# Substitutions in a minibinder against a sigma factor

The target was an RNA polymerase sigma factor from Planctomycetota, or possibly one domain of it.

Target sequence: MDTDSETFVIRAAQDGSEQAWRQLFERHFDAVYRFCVALAGARHDLAEELTQQAFVTAARRIHRFDPSRATFRAWLFGIVKNRQMAIRTSEQRRKRHEESSAKRSSETVRQEEPDLRVHEALARLPSRYRMVLEAKYLRGLSMKEIAADNSASIEAIESLLRRARAGFAREYEQIRTLD

Starting binder: MEELAKSQLKILEKIYEKGIKNPHLEKIMKNYIEKLKEALENPDDYEKMIEVVLFAAAVIAELMGYMVLNGE

The two are predicted to dock like this:
Amino acid sequence: MDTDSETFVIRAAQDGSEQAWRQLFERHFDAVYRFCVALAGARHDLAEELTQQAFVTAARRIHRFDPSRATFRAWLFGIVKNRQMAIRTSEQRRKRHEESSAKRSSETVRQEEPDLRVHEALARLPSRYRMVLEAKYLRGLSMKEIAADNSASIEAIESLLRRARAGFAREYEQIRTLD
Amino acid sequence: MEELAKSQLKILEKIYEKGIKNPHLEKIMKNYIEKLKEALENPDDYEKMIEVVLFAAAVIAELMGYMVLNGE
């Protein structure tokens, strides 16, 4: 990808160009959607909501984006994570209000679906480990992008990833064997 | 990890049998079917297995998202 070309498109979108915004949308849609699906744990209606809201938020906030602080893709993923937290808070409030025994057993569903176990295992990791695994494997960031985002050398990120992968495997096996 | 890889392979093979019309996703899916099979033939390479299953999880998520967007 030509970094100078994307910087130009970002500047044009910040100046109000709808065509430039459409280019950014088309370029990043698949990666953002993949991330949303991963976070939603195969709940596709939630993934669609996250994706739509993330791009609506990004369009409103693109004038605040600072490329010296993050890549554009990393910034989009931050918006997704913030929106995911807002949705979970709203669901928890709704659950408290509608307390009933008719709800599904979410633990059983998680234990029976491998993709749900992957996301649960990631959630059990220390945040530093989880964030670097998500960046590399779920968000598709390059080693250069991850190193820059963490103000670290590529060698330091490689070492962190090795430890994080080992931690993930341990947490996944714990979840798998709890039945 | 081996059980996760086997489960991911079954998921990808089922989706592949349905016939995804997106050539880019088809190539990615075929590539990860092969990578999962190779990892399962060499389970002693534990770190490689962990990387493959993490990448495959992202690919499965993308395929599920594609199917939702196309009314599947």

All structures and binding effects here are model predictions, and experiments might show otherwise.

## 1. Glutamine 8 to tyrosine

Gln8, in the binder's first helix, had no lasting contact with the target. Tyrosine brought a large predicted loss against the parent, the best design so far. The candidate could not be placed reliably, and the contacts offered no explanation.

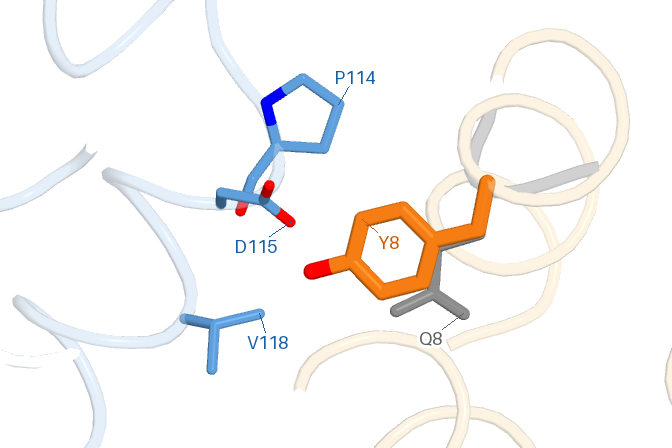
Glutamine 8 to tyrosine, overlaid on the parent's pose near target Pro114, Asp115 and Val118, with the old side chain gray, the new one orange and target residues blue. These views use one predicted model apiece and draw its polar contacts as dashes; only those that persist from model to model count as bonds in the text.

## 2. Valine 68 to serine

Val68, in the binder's third helix, rested against target His44. Predicted binding was stronger with serine, and this candidate became the parent. Ser68 lay against target Ala42, while binder Ile11 gained contact with target Glu112 and binder Glu51 lost its salt bridge to target Lys136. A small polar residue may have suited this spot better.

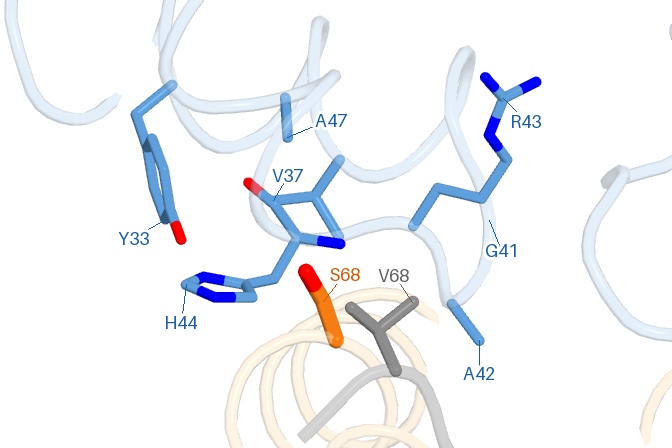
Valine 68 to serine, with target Ala42 and His44.

## 3. Leucine 54 to isoleucine, glycine 65 to aspartate

In the third helix, Leu54 nestled against target Tyr137, Arg165 and Phe168, while Gly65 grazed target Val37. The pair was computed to be highly unfavorable. No dependable binding mode emerged, and either the altered branching or the added charge could have been responsible.

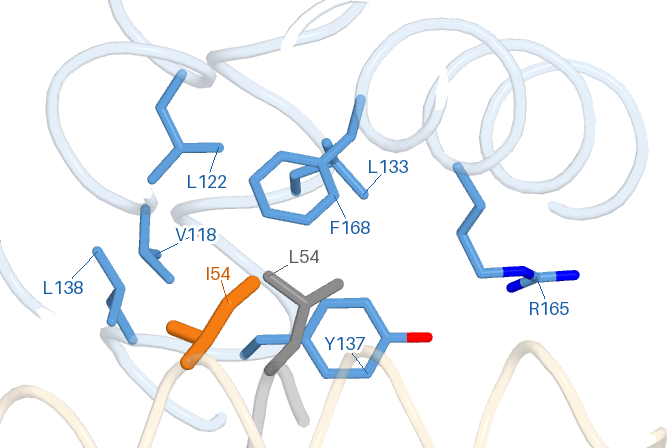
Leucine 54 to isoleucine, with target Tyr137, Arg165 and Phe168.

## 4. Phenylalanine 55 to lysine

The binder's Phe55 lay against target Tyr137. With lysine, the candidate was much less likely to bind, by the model. Its placement was uncertain, plausibly because an aromatic contact had given way to a positive charge near target Lys136.

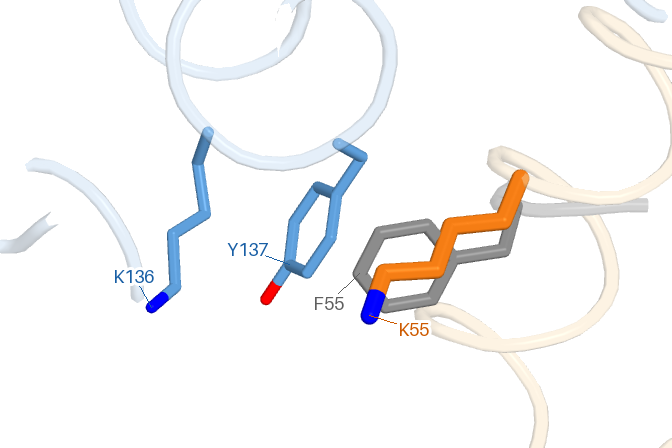
Phenylalanine 55 to lysine, with target Lys136 and Tyr137.

## 5. Leucine 4 to tryptophan, glutamate 51 to glutamine

Leu4, in the first helix, touched target Pro114, Val118 and Tyr172. Glu51, in the third, hydrogen-bonded to target Tyr137 and formed a salt bridge with target Arg165. Predicted binding was far weaker, and the complex was poorly defined. Crowding by tryptophan and removal of the charge were both possible causes.

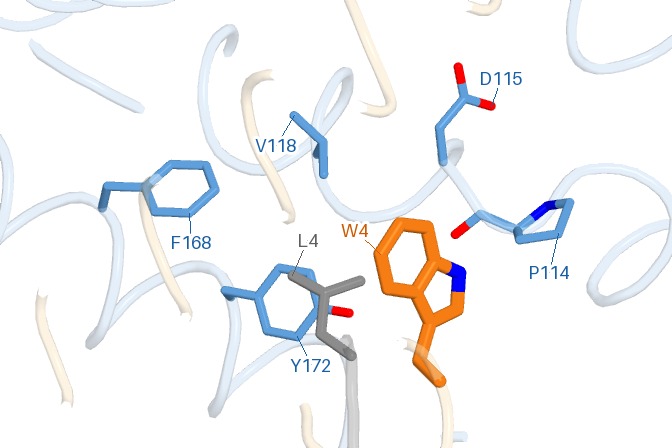
Leucine 4 to tryptophan, with target Pro114, Val118 and Tyr172.

## 6. Leucine 54 to isoleucine

This candidate changed only Leu54, the binder residue set against target Tyr137, Arg165 and Phe168. The predicted loss was large, with no trustworthy placement, so this substitution alone could account for candidate 3. Isoleucine matches leucine in size but branches nearer the backbone, which probably spoiled the fit.

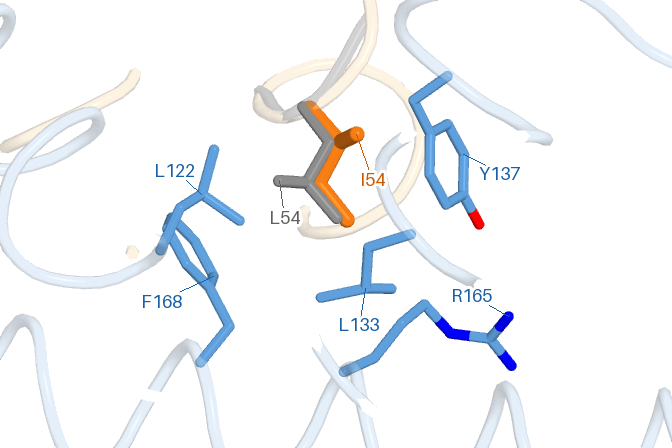
Leucine 54 to isoleucine, overlaid on the parent's pose near target Tyr137, Arg165 and Phe168.

## 7. Lysine 10 to arginine, glutamate 51 to serine

The binder's Lys10 brushed target Glu112, and its Glu51 engaged target Tyr137 and Arg165. Together the substitutions were computed to be unfavorable. Ser51 kept the hydrogen bond to Tyr137 but lost Arg165, Arg10 found no stable partner, and binder Ile11 left Glu112. Removing an acid from a basic patch was a likely cause, though it was not isolated.

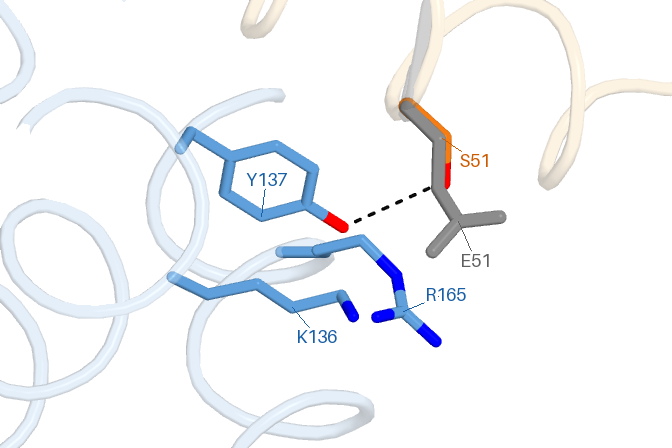
Glutamate 51 to serine, with target Lys136, Tyr137 and Arg165.

## 8. Alanine 57 to histidine

Ala57, in the third helix, touched target Val118. Histidine gave a predicted gain and was carried forward. It kept that contact and also reached target His119, packing against it and forming a hydrogen bond, which probably helped. The binder shifted: its Leu4 and Ser7 left target Pro114, Leu4 met target Asp115, Met1 gained a backbone hydrogen bond to target Glu173, and Glu51 regained target Lys136.

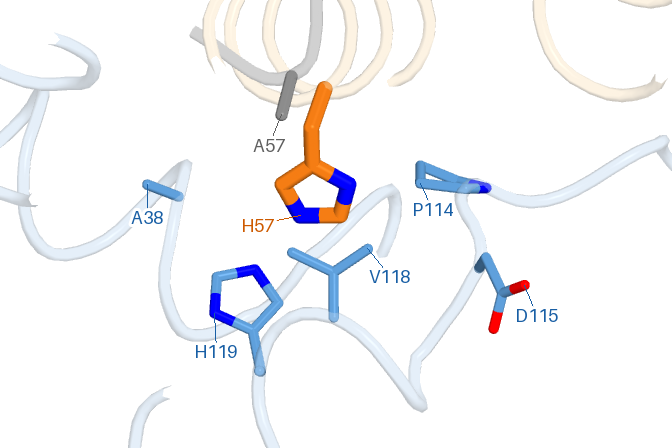
Alanine 57 to histidine, with target Val118 and His119.

## 9. Glutamate 51 to aspartate

Binder Glu51 now bridged target Lys136 and Arg165 and hydrogen-bonded to target Tyr137. Aspartate left predicted binding essentially unchanged, and the parent was kept. Asp51 held Lys136 and Tyr137 but not Arg165, and binder Lys14 lost a salt bridge to target Glu112. Negative charge seemed to matter more at position 51 than reaching both basic partners.

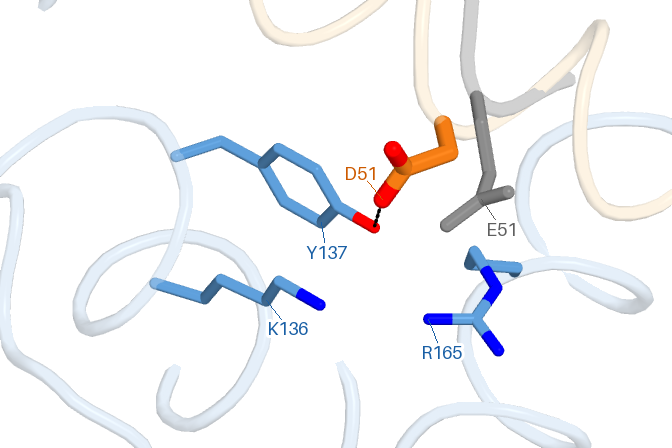
Glutamate 51 to aspartate, with target Lys136, Tyr137 and Arg165.

## 10. Phenylalanine 55 to isoleucine

The parent's Phe55 still leaned on target Tyr137. Isoleucine made predicted binding much weaker. It too touched Tyr137, but binder Glu51 lost its salt bridge to target Lys136. Hydrophobicity alone was apparently insufficient, perhaps because a flat ring fitted the tyrosine better.

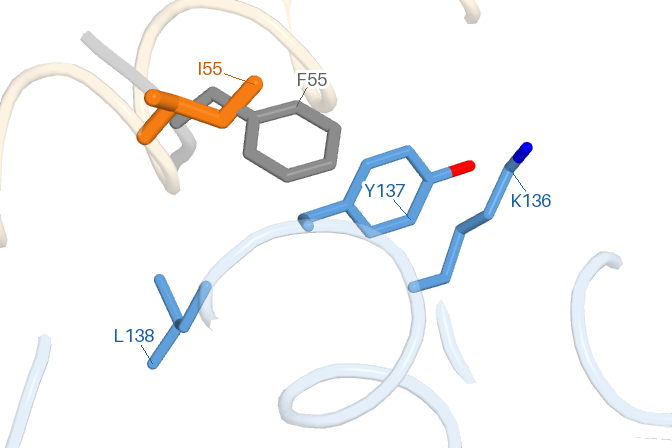
Phenylalanine 55 to isoleucine, with target Lys136, Tyr137 and Leu138.

## 11. Leucine 4 to arginine

Binder Leu4 sat among target Asp115, Val118 and Tyr172. By the model, the arginine candidate was far less likely to bind. It found no clear position despite the acidic target residues nearby, suggesting that Val118 and Tyr172 called for a compact nonpolar partner.

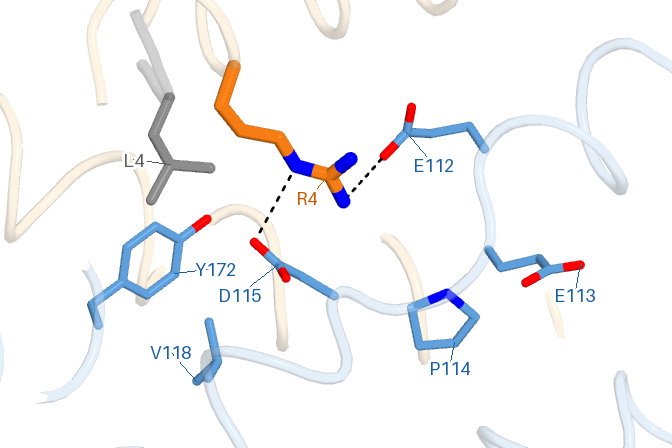
Leucine 4 to arginine, with target Asp115, Val118 and Tyr172.

## 12. Glutamate 47 to aspartate

Glu47, in the third helix, formed a salt bridge with target Arg165. Aspartate was computed to be favorable, and the candidate became the parent. The bridge persisted while the binder shifted. A shorter acid may have allowed better seating, although no new contact explained the difference.

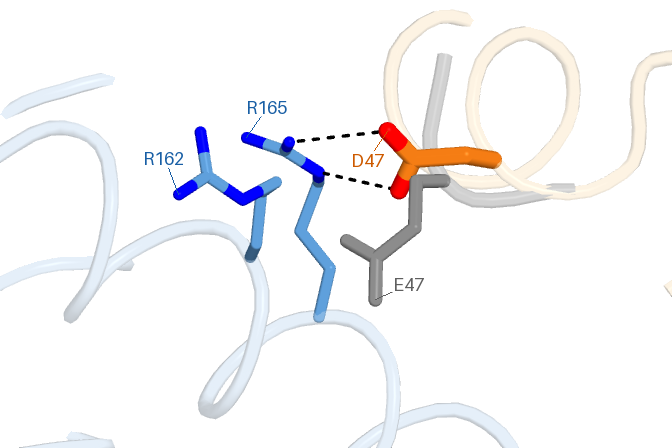
Glutamate 47 to aspartate, with target Arg162 and Arg165.

## 13. Leucine 4 to glutamate, alanine 61 to arginine

Binder Leu4 contacted target Asp115, Val118 and Tyr172, while Ala61 skimmed target Ala38 and Pro114. The result was a large predicted loss. Glu4 hydrogen-bonded to Tyr172 and Arg61 to target His119, but Glu4 also lay close to the like-charged Asp115. The binder moved, gaining contacts elsewhere while its Met1 and Glu3 lost ties to target Ala169, Glu173 and Arg176. Repulsion may have contributed, but neither substitution was tested alone.

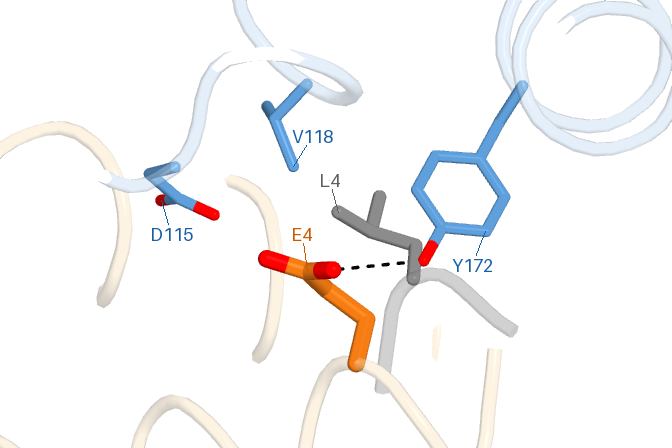
Leucine 4 to glutamate, with target Asp115, Val118 and Tyr172.

## 14. Glycine 65 to valine, glutamate 72 to methionine

Neither Gly65, in the third helix, nor Glu72, at the binder's C-terminus, had a persistent target contact. The candidate was more likely to bind, by the model, and both substitutions were kept. The new residues also lacked stable partners, and binder Met64 left target Glu112 as the pose shifted. Replacing glycine might have steadied the helix, but the contacts did not explain the gain or credit either substitution.

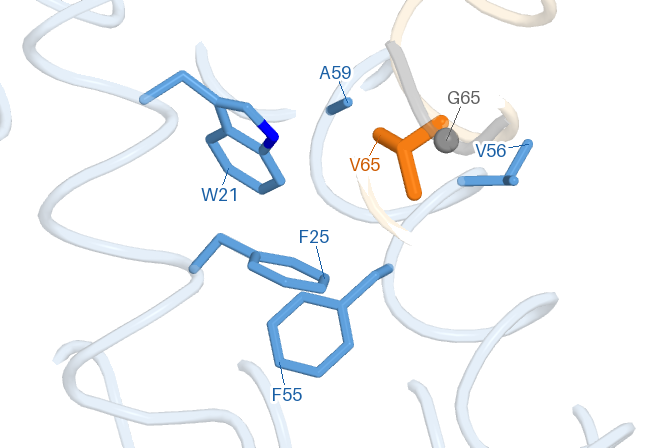
Glycine 65 to valine, with the old binder overlaid on the new pose near target Trp21, Phe25 and Val56.

## 15. Phenylalanine 55 to tyrosine

Binder Phe55 remained against target Tyr137. The tyrosine candidate was about as likely to bind, by the model, so the parent stood. Tyr55 preserved the contact and hydrogen-bonded to target Lys136, which lost its salt bridge with binder Glu51, and binder Ile50 gained contact with target Phe168. Unlike lysine and isoleucine, tyrosine retained the ring, probably the feature that mattered.

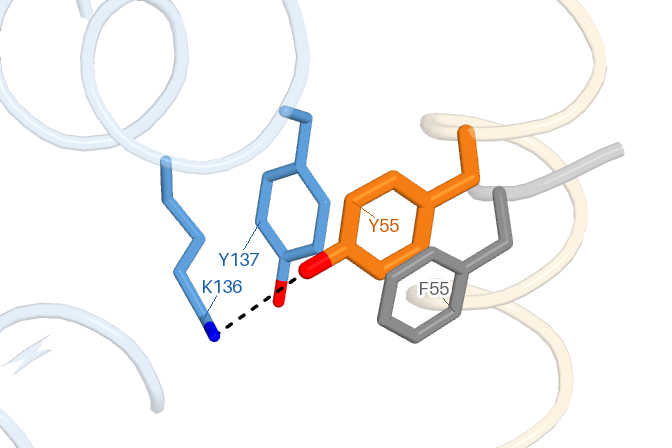
Phenylalanine 55 to tyrosine, with target Lys136 and Tyr137.

## 16. Serine 68 to alanine

By now the binder's Ser68 had no regular target contact. Alanine was computed to be strongly unfavorable, leaving the binding mode unresolved. The contacts gave no reason for so large an effect.

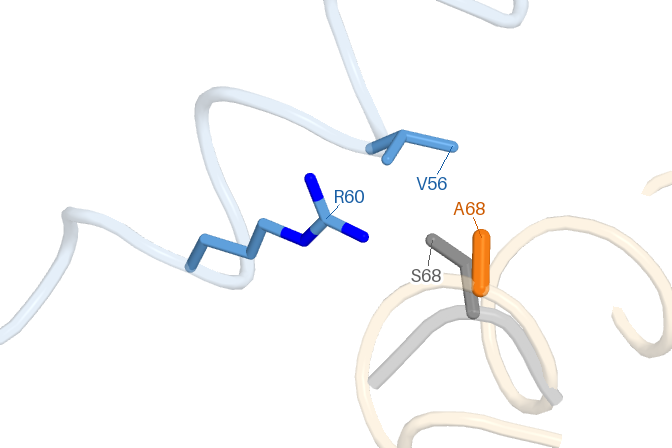
Serine 68 to alanine, overlaid on the parent's pose near target Val56 and Arg60.

## What the predictions favor

Candidate 14 was the best design, with predicted binding far stronger than at the start. It carried Asp47, His57, Val65, Ser68 and Met72.

Final binder: MEELAKSQLKILEKIYEKGIKNPHLEKIMKNYIEKLKEALENPDDYDKMIEVVLFAHAVIAELMVYMSLNGM

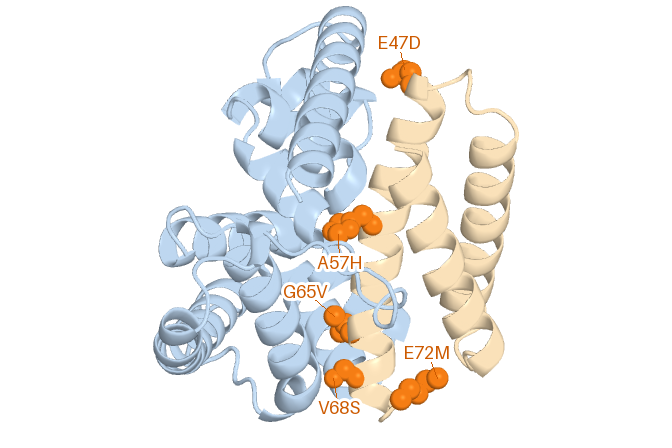
The final complex, with the target pale blue, the binder pale orange and side chains that differ from the start as orange spheres.

The modelled interface rested on the binder's third helix and N-terminal end. The predictions favored leucine at binder position 4, against target Val118 and Tyr172, and at 54, against target Tyr137 and Phe168. They favored an aromatic ring at 55 beside Tyr137, and histidine at 57 to reach target His119. The target's basic Lys136 and Arg165 were best met by acids: aspartate at 47 and either glutamate or aspartate at 51.

The predictions argued against charge at position 4, isoleucine at 54, and lysine or isoleucine at 55. Tryptophan at 4 and neutral residues at 51 were also suspect, though tested only in pairs. Tyrosine at 8 and alanine at 68 were disfavored too, so a residue without a lasting target contact was not necessarily free to change.